Questions on a designed binder for a transglycosylase SLT domain

Target, Transglycosylase SLT domain-containing protein from Parcubacteria group: MGLKLNNRLIFQITTLGLIMLASNITGFGGASFIPSVTSEVVEIKEVPPSEDKKVSIERTITVEEYIGNYFSDIPVMIEIAKCESRFRQHDGNGEVLHGEANPLDRGVMQINEFYHNENSSKLGYDILTLEGNTAYARVLFEKYGVKPWKSSSKCWGRTIAYSEYKDLAIN
Binder, starting design of 69 residues: MRSLTALSAQDMIRIARKYASPHVSFSIRVRGGRVTIRAEPAGDDPESRALWRRQVAELEAADRRARRR

Folding the sequences together gives this model.
Amino acid sequence: MGLKLNNRLIFQITTLGLIMLASNITGFGGASFIPSVTSEVVEIKEVPPSEDKKVSIERTITVEEYIGNYFSDIPVMIEIAKCESRFRQHDGNGEVLHGEANPLDRGVMQINEFYHNENSSKLGYDILTLEGNTAYARVLFEKYGVKPWKSSSKCWGRTIAYSEYKDLAIN
Amino acid sequence: MRSLTALSAQDMIRIARKYASPHVSFSIRVRGGRVTIRAEPAGDDPESRALWRRQVAELEAADRRARRR
């Protein structure tokens, strides 16, 4: 029984429109109370007068940028991701990408769910998410090198990143 | 000393994993080929926000020391 891969996790919202955000103030730190009408509990207590600091820091990048930073220490894995998925974790409908030749290969590194779901789940990685797919791919690389992706080696095997990997691996 | 701009948000996550902090909550959301990474205070009170700011500054400083090209 492994884990559940429930998609409920899809996240919540992002509220819409800043206007709506701005209209709610209230009751959180102050005593005076103004009922908020926007009900999504998105607390809006932001906008305090001082030079506020943002309550949070948020950055948005592409999956390609995520992969390039995550595997900056193993450049051949960046080429493998490009060859396996063109840096996509999901398809155009928003579902986790699956392979054409083997539909159990999932996500940006095309990890085969049938062979790897049990072990990845035991290690705490959900290969249907970007972060779990890449983290488990690193586990596979550390254990087997590039062999799990041999079927796409005509695509990545002539790259400089692979040549450098081979030179290190010969030791 | 900049904000976290010199580091990508992924670098923030990599660093947060290395320097685990109880005062910063990280989350990642992926939609449409975009990856949004968010870091926020672990609590809403002023003390938690002050700890969060200090922790973010420490993460930025540690990252500047670790990355150089």

The site centres on a target strand, I57 to T62, with V55 and S56 in the loop before it. Around it lie helix residues V63, E65, Y66, N69, Y70, L130 and E131, and loop residues Q89 and H90. The surface is largely nonpolar, with charge at E58, R59, E65 and E131. In the starting design, binder strand 2 runs beside the target strand, and G33, V35, I37 and A39 make backbone-to-backbone hydrogen bonds with target V63, I61, R59 and I57. Binder helix 1, strand 1 and helix 2 add side-chain contacts around this core.

Everything here, structures and outcomes alike, is computed from a model's scoring of the interface; nothing was measured. Each trial is compared with the reference, the best design so far, which at first is the starting design.

1. What happens when three swaps arrive together: L4V in the N-terminal loop, V35F in the middle of strand 2, and R53K in helix 2?
Result: Predicted affinity falls sharply, and the reference stays. The model finds no binding arrangement it trusts for the variant. In the reference, L4 touches target I57, V35 sits among I61, V63, Y66 and L130, and R53 has no steady contact. Phenylalanine's extra bulk may crowd a filled spot at 35, but the trial cannot separate the three swaps.

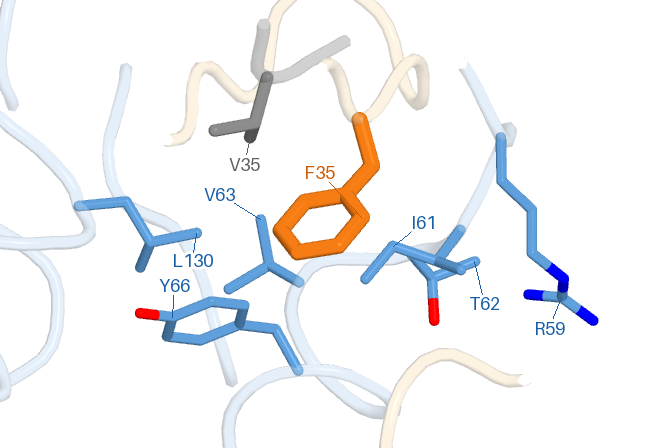
Close-up of V35F with target residues R59, I61, T62, V63, Y66 and L130 (old side chain gray, new one orange, target blue). In every panel, a dashed line is a polar contact in that particular model; the text goes by what most predictions agree on, which may be fewer bonds.

2. In strand 2, how does A39I compare with the alanine it replaces?
Result: The variant ranks higher and becomes the reference. Residue 39 keeps its backbone hydrogen bonding with target I57, while the binder shifts and W52 loses its contact with I57. Isoleucine's larger nonpolar side chain may suit this greasy stretch, though the listed contacts don't show why the prediction improves.

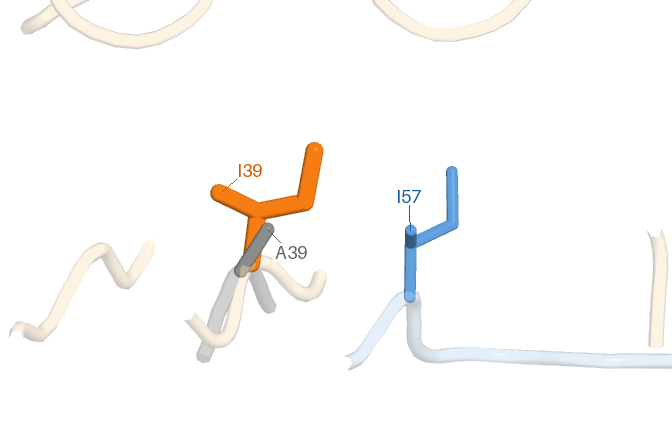
Close-up of A39I near target I57, with the old binder laid onto the new pose.

3. Helix 1 carries a polar glutamine at position 10. What does Q10M do?
Result: The swap is predicted to boost binding, and it is carried forward. Q10 rests against target N69; M10 touches both N69 and Y70. After a shift in pose, M12 and W52 also contact I57. A plausible reason is that methionine offers more nonpolar surface to the tyrosine ring.

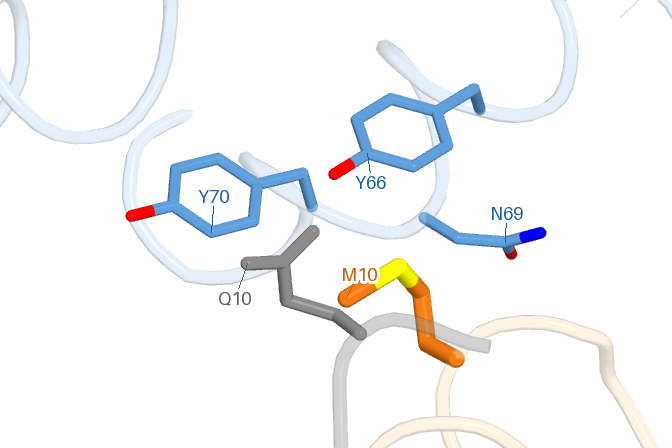
Close-up of Q10M with target residues Y66, N69 and Y70.

4. Does strand 1 gain or lose from V30E, which puts a charge where a nonpolar side chain was?
Result: E30 is predicted to be advantageous, and the design carrying it is the new reference. V30 touches target H90 and L130. E30 keeps L130, adds V63 and forms a hydrogen bond to H90, while the hydrogen bond between binder T36 and target T60 disappears. The likely gain is a polar partner for the histidine.

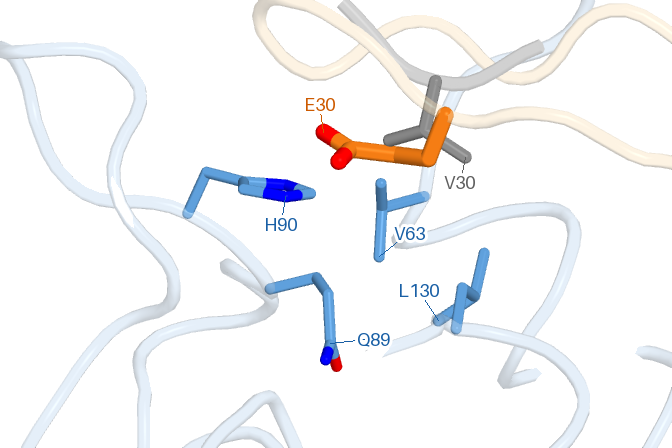
Close-up of V30E with target residues V63, Q89, H90 and L130.

5. Leucine and isoleucine are equally large and equally nonpolar. In helix 1, is I13L neutral?
Result: No; the variant scores far below the reference, which is kept. I13 sits against target Y66, whereas L13 makes only marginal contact with it. R38 picks up a contact with S56 as the pose moves. The different shape of the side chain may fit the tyrosine less well here.

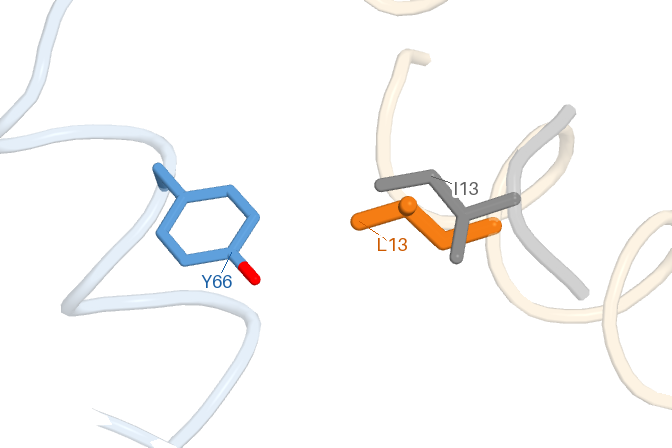
Close-up of I13L near target Y66, with the old binder laid onto the new pose.

6. What is the combined effect of I28M in strand 1 with V35F and R38T in strand 2?
Result: Predicted binding drops severely, so none of the three is kept. Again the model settles on no trustworthy arrangement. The reference has I28 against target Y66 and E131, V35 in its nonpolar surroundings, and R38 in a salt bridge with E58 plus a hydrogen bond to S56. Threonine has no charge to offer E58, but the blame cannot be divided among the swaps.

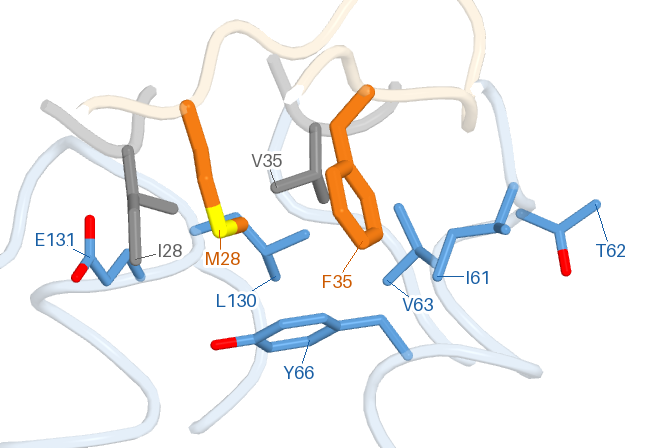
Close-up of V35F and I28M with target residues I61, T62, V63, Y66, L130 and E131.

7. At the end of strand 2, what follows from P41R?
Result: The swap is predicted to be tolerated, scoring about level with the reference, which doesn't change. P41 has only a glancing contact with target V55; R41 lies against V55 and hydrogen-bonds with it, backbone to backbone. Elsewhere I28 loses its contact with Y66, and this may offset the gain.

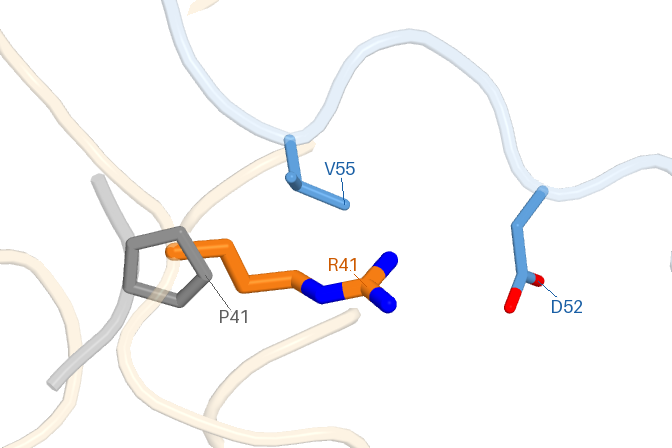
Close-up of P41R with target residues D52 and V55.

8. How much of position 10's side chain matters? Consider M10A.
Result: Affinity is predicted to fall steeply, and M10 remains. A10 still touches target N69, and new contacts appear from P41 to V55 and from V56 to I57, but I13 loses Y66. Alanine's much smaller nonpolar surface is a reasonable explanation.

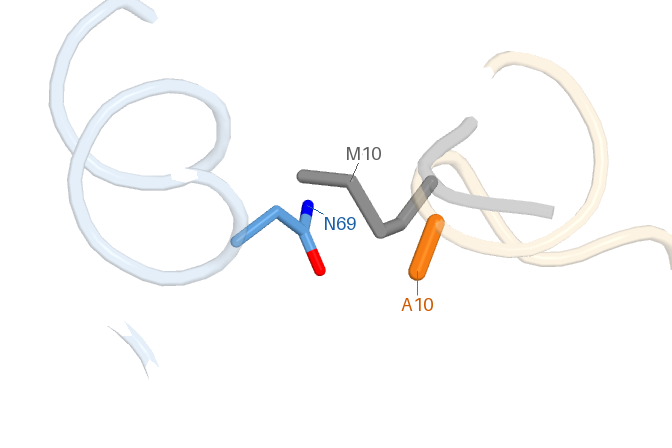
Close-up of M10A near target N69, with the old binder laid onto the new pose.

9. In strand 2, can an aromatic side chain replace the charged one in R38Y?
Result: The variant ranks lower, and R38 is retained. R38 forms a salt bridge with target E58 and a hydrogen bond to S56; Y38 keeps only packing against E58. M1 and R2 gain contacts with the target, but A9 loses I61, M10 loses N69 and I13 loses Y66. Tyrosine cannot supply the positive charge that pairs with the glutamate.

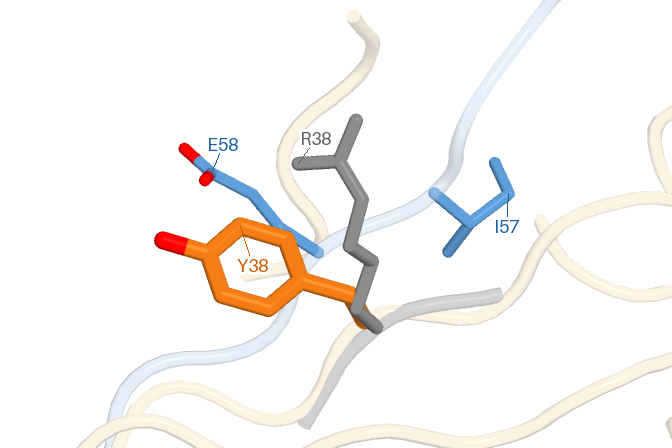
Close-up of R38Y with target residues I57 and E58, the old binder laid onto the new pose.

10. If isoleucine sits at position 39, what does the still larger tryptophan of I39W do?
Result: It is predicted to be strongly damaging, and I39 stays. The backbone hydrogen bonding with target I57 survives. R53 even gains a salt bridge with E51, and V56 touches I57, while I13 loses Y66. Tryptophan may simply be too bulky here, but the contacts alone don't account for so large a drop.

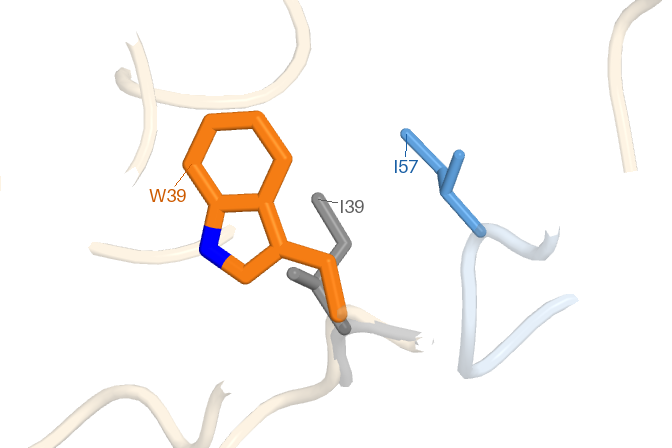
Close-up of I39W near target I57, with the old binder laid onto the new pose.

11. What do L4I in the N-terminal loop, F26I in strand 1 and G33F in the loop before strand 2 do together?
Result: The triple variant scores far below the reference and is dropped. L4 packs against target I57 and makes a backbone hydrogen bond to R59; I4 only grazes both. F33 keeps the backbone pairing with V63, and position 26 has no steady contact either way. I13 loses Y66, despite gains by M10, E30 and T36. The weakened contact at 4 is a candidate cause, not a proven one.

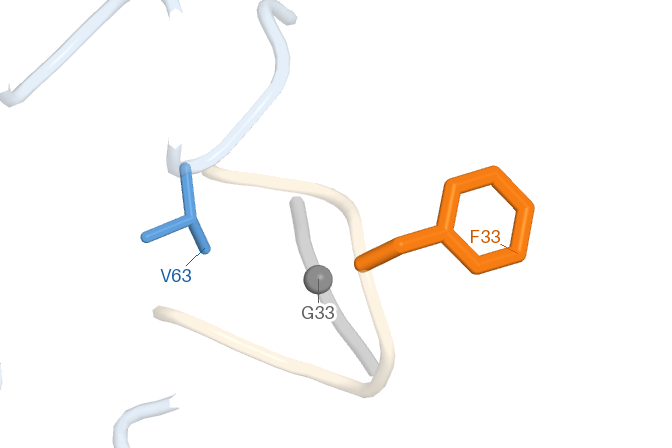
Close-up of G33F near target V63.

12. Three swaps change charge or backbone character: I13E in helix 1, E30K in strand 1 and R38P in strand 2. What is their joint effect?
Result: Predicted binding collapses, and the reference is unchanged. No dependable placement emerges. The reference has I13 on target Y66, E30 on V63 and L130 with a hydrogen bond to H90, and R38 paired with E58. I13E and R38P put a charge beside a nonpolar contact and remove one from a salt bridge, but the trial doesn't rank the three.

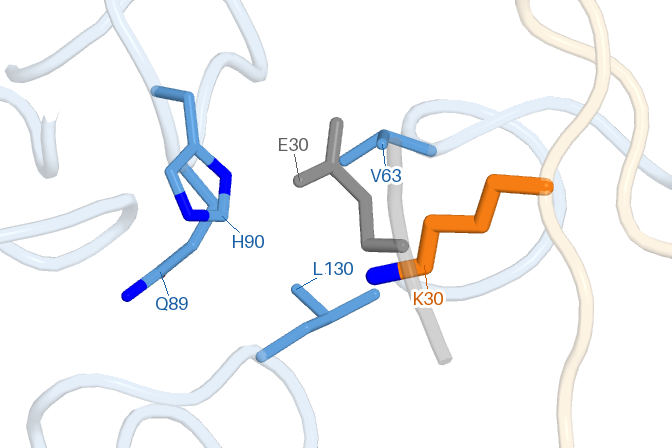
Close-up of E30K with target residues V63, Q89, H90 and L130, the variant laid onto the earlier design's pose.

13. Is a short polar side chain enough in strand 1? Take E30S.
Result: Not by this prediction, which puts the variant far below the reference; E30 stays. S30 still touches target L130 but loses both V63 and the hydrogen bond to H90. Serine is shorter than glutamate and uncharged, which probably explains the lost reach.

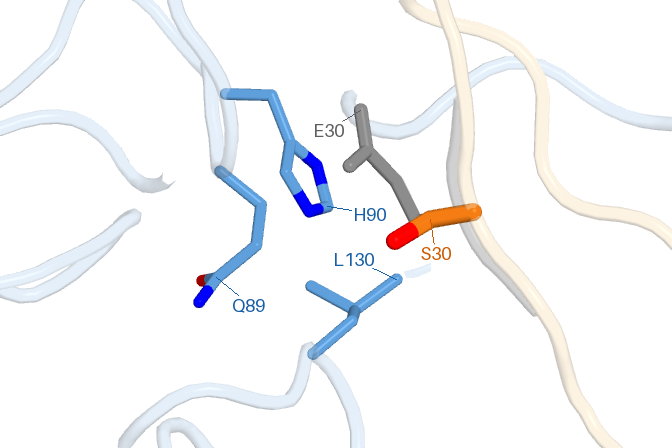
Close-up of E30S with target residues Q89, H90 and L130, the old binder laid onto the new pose.

14. V35I adds a single carbon to the middle of strand 2. How does it fare?
Result: Predicted affinity falls heavily, and V35 is kept. I35 holds its backbone bonding with target I61 and its contacts with I61, Y66 and L130, but loses V63. I28 also loses Y66, while T36 and V56 gain contacts. The spot may have little room beyond valine.

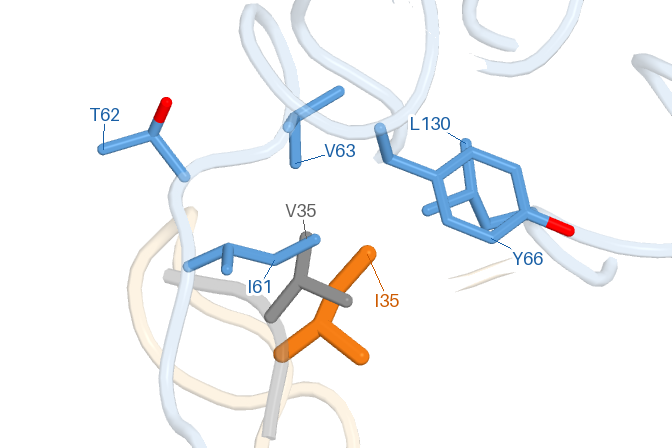
Close-up of V35I with target residues I61, T62, V63, Y66 and L130.

15. What comes of M12L and I13L in helix 1 combined with Q55V in helix 2?
Result: The combination ranks higher and becomes the reference. L12 keeps target I57 and R59 and adds E58; L13 contacts N69 where I13 met Y66. Position 55 has no steady contact before or after. L7 and A9 now touch R59, R17 hydrogen-bonds to N69, and W52 loses S56. I13L did poorly alone in an earlier reference, so its effect seems to depend on context; no single swap can be credited.

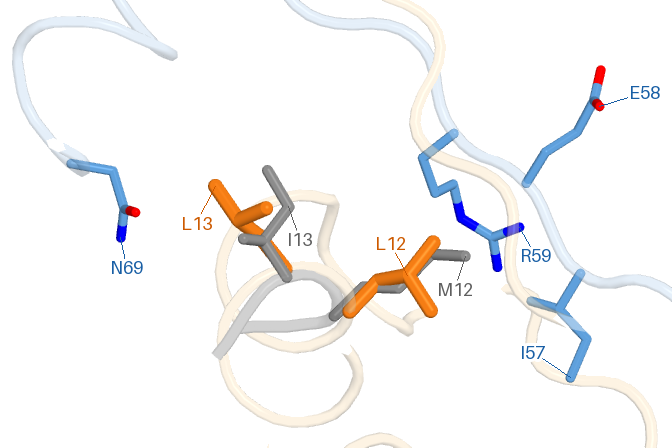
Close-up of M12L and I13L with target residues I57, E58, R59 and N69, the old binder laid onto the new pose.

16. How does the N-terminal loop respond to L4Q?
Result: The swap is predicted to diminish binding greatly, and L4 stays. L4 packs on target I57 and makes a backbone hydrogen bond to R59; Q4 merely brushes E58 and R59. L7 and A9 lose R59 and L12 loses I57, outweighing new contacts from W52 and L59. A polar side chain is probably a poor match for I57.

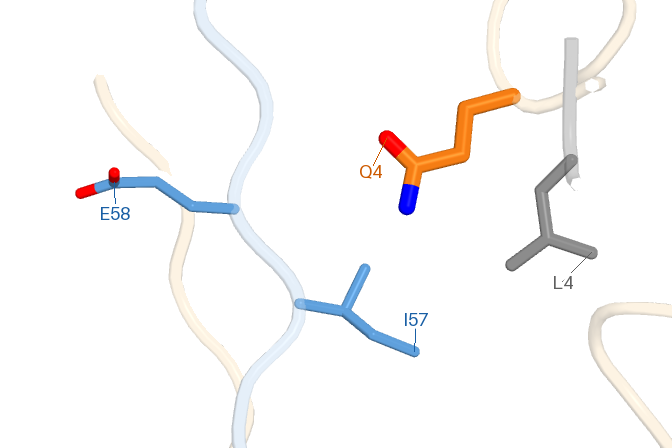
Close-up of L4Q with target residues I57 and E58, the old binder laid onto the new pose.

17. In the same loop, does L7I preserve the interface?
Result: It does not: the variant ranks far lower, and L7 remains. L7 packs against target R59 and makes a backbone hydrogen bond to it, but I7 has only a faint contact there. L12 loses I57 and E58. The two side chains match in size and polarity, so shape is the likelier issue.

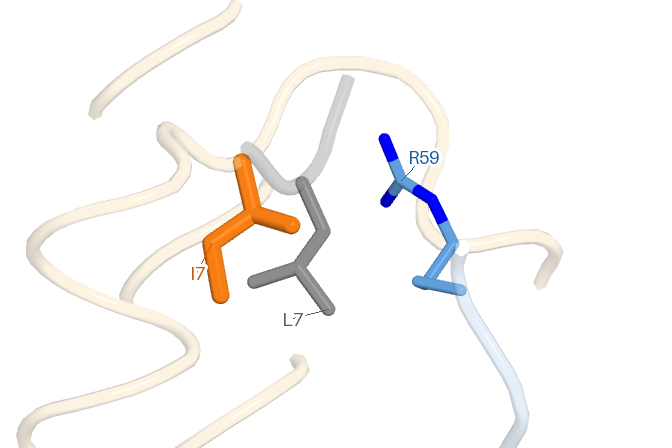
Close-up of L7I near target R59, with the old binder laid onto the new pose.

18. What does L12Q do in helix 1?
Result: Predicted affinity falls, and L12 is kept. Q12 gains a hydrogen bond to target R59 but gives up I57 and E58. L4 loses its contact with I57, and both L4 and L7 lose their backbone hydrogen bonds to R59. One polar bond apparently doesn't repay the lost nonpolar contact.

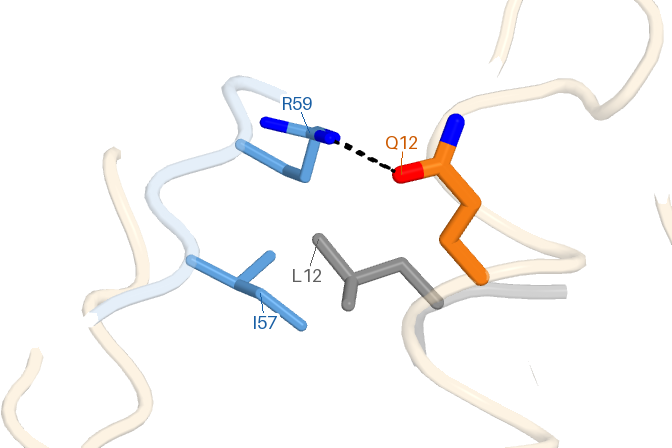
Close-up of L12Q with target residues I57 and R59, the old binder laid onto the new pose.

The best design overall is the reference set in trial 15. It carries A39I, Q10M, V30E, M12L, I13L and Q55V, and is predicted to rank far above the starting design.
Final design: MRSLTALSAMDLLRIARKYASPHVSFSIRERGGRVTIRIEPAGDDPESRALWRRVVAELEAADRRARRR

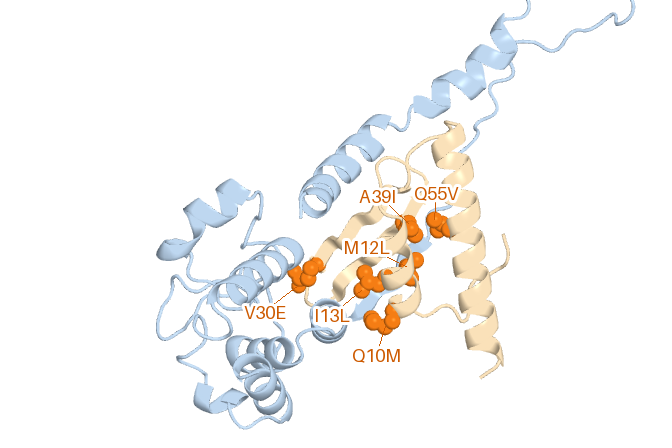
The whole final complex, target pale blue and binder pale orange, with side chains that differ from the start as orange spheres.

What does this target want from a binder? The predictions favor a strand laid beside target I57 to V63, held by backbone hydrogen bonds from positions 33, 35, 37 and 39. Position 35 favors valine: isoleucine alone does badly, and phenylalanine appears only in failing combinations. Position 39 favors isoleucine over both the smaller alanine and the larger tryptophan.

Charge pays where it has a partner. Arginine at 38 pairs with target E58, and tyrosine is a poorer substitute. Glutamate at 30 reaches H90 and scores above valine and serine; lysine was tried only alongside other swaps.

Around I57 and R59, the predictions favor leucine at 4, 7 and 12, with glutamine disfavored at 4 and 12 and isoleucine at 7. Methionine at 10 beats glutamine and alanine near N69. Leucine at 13 is favored only in company with M12L and Q55V. The things to avoid are excess bulk beside the paired strands, polar side chains facing I57, and the assumption that similar residues are interchangeable.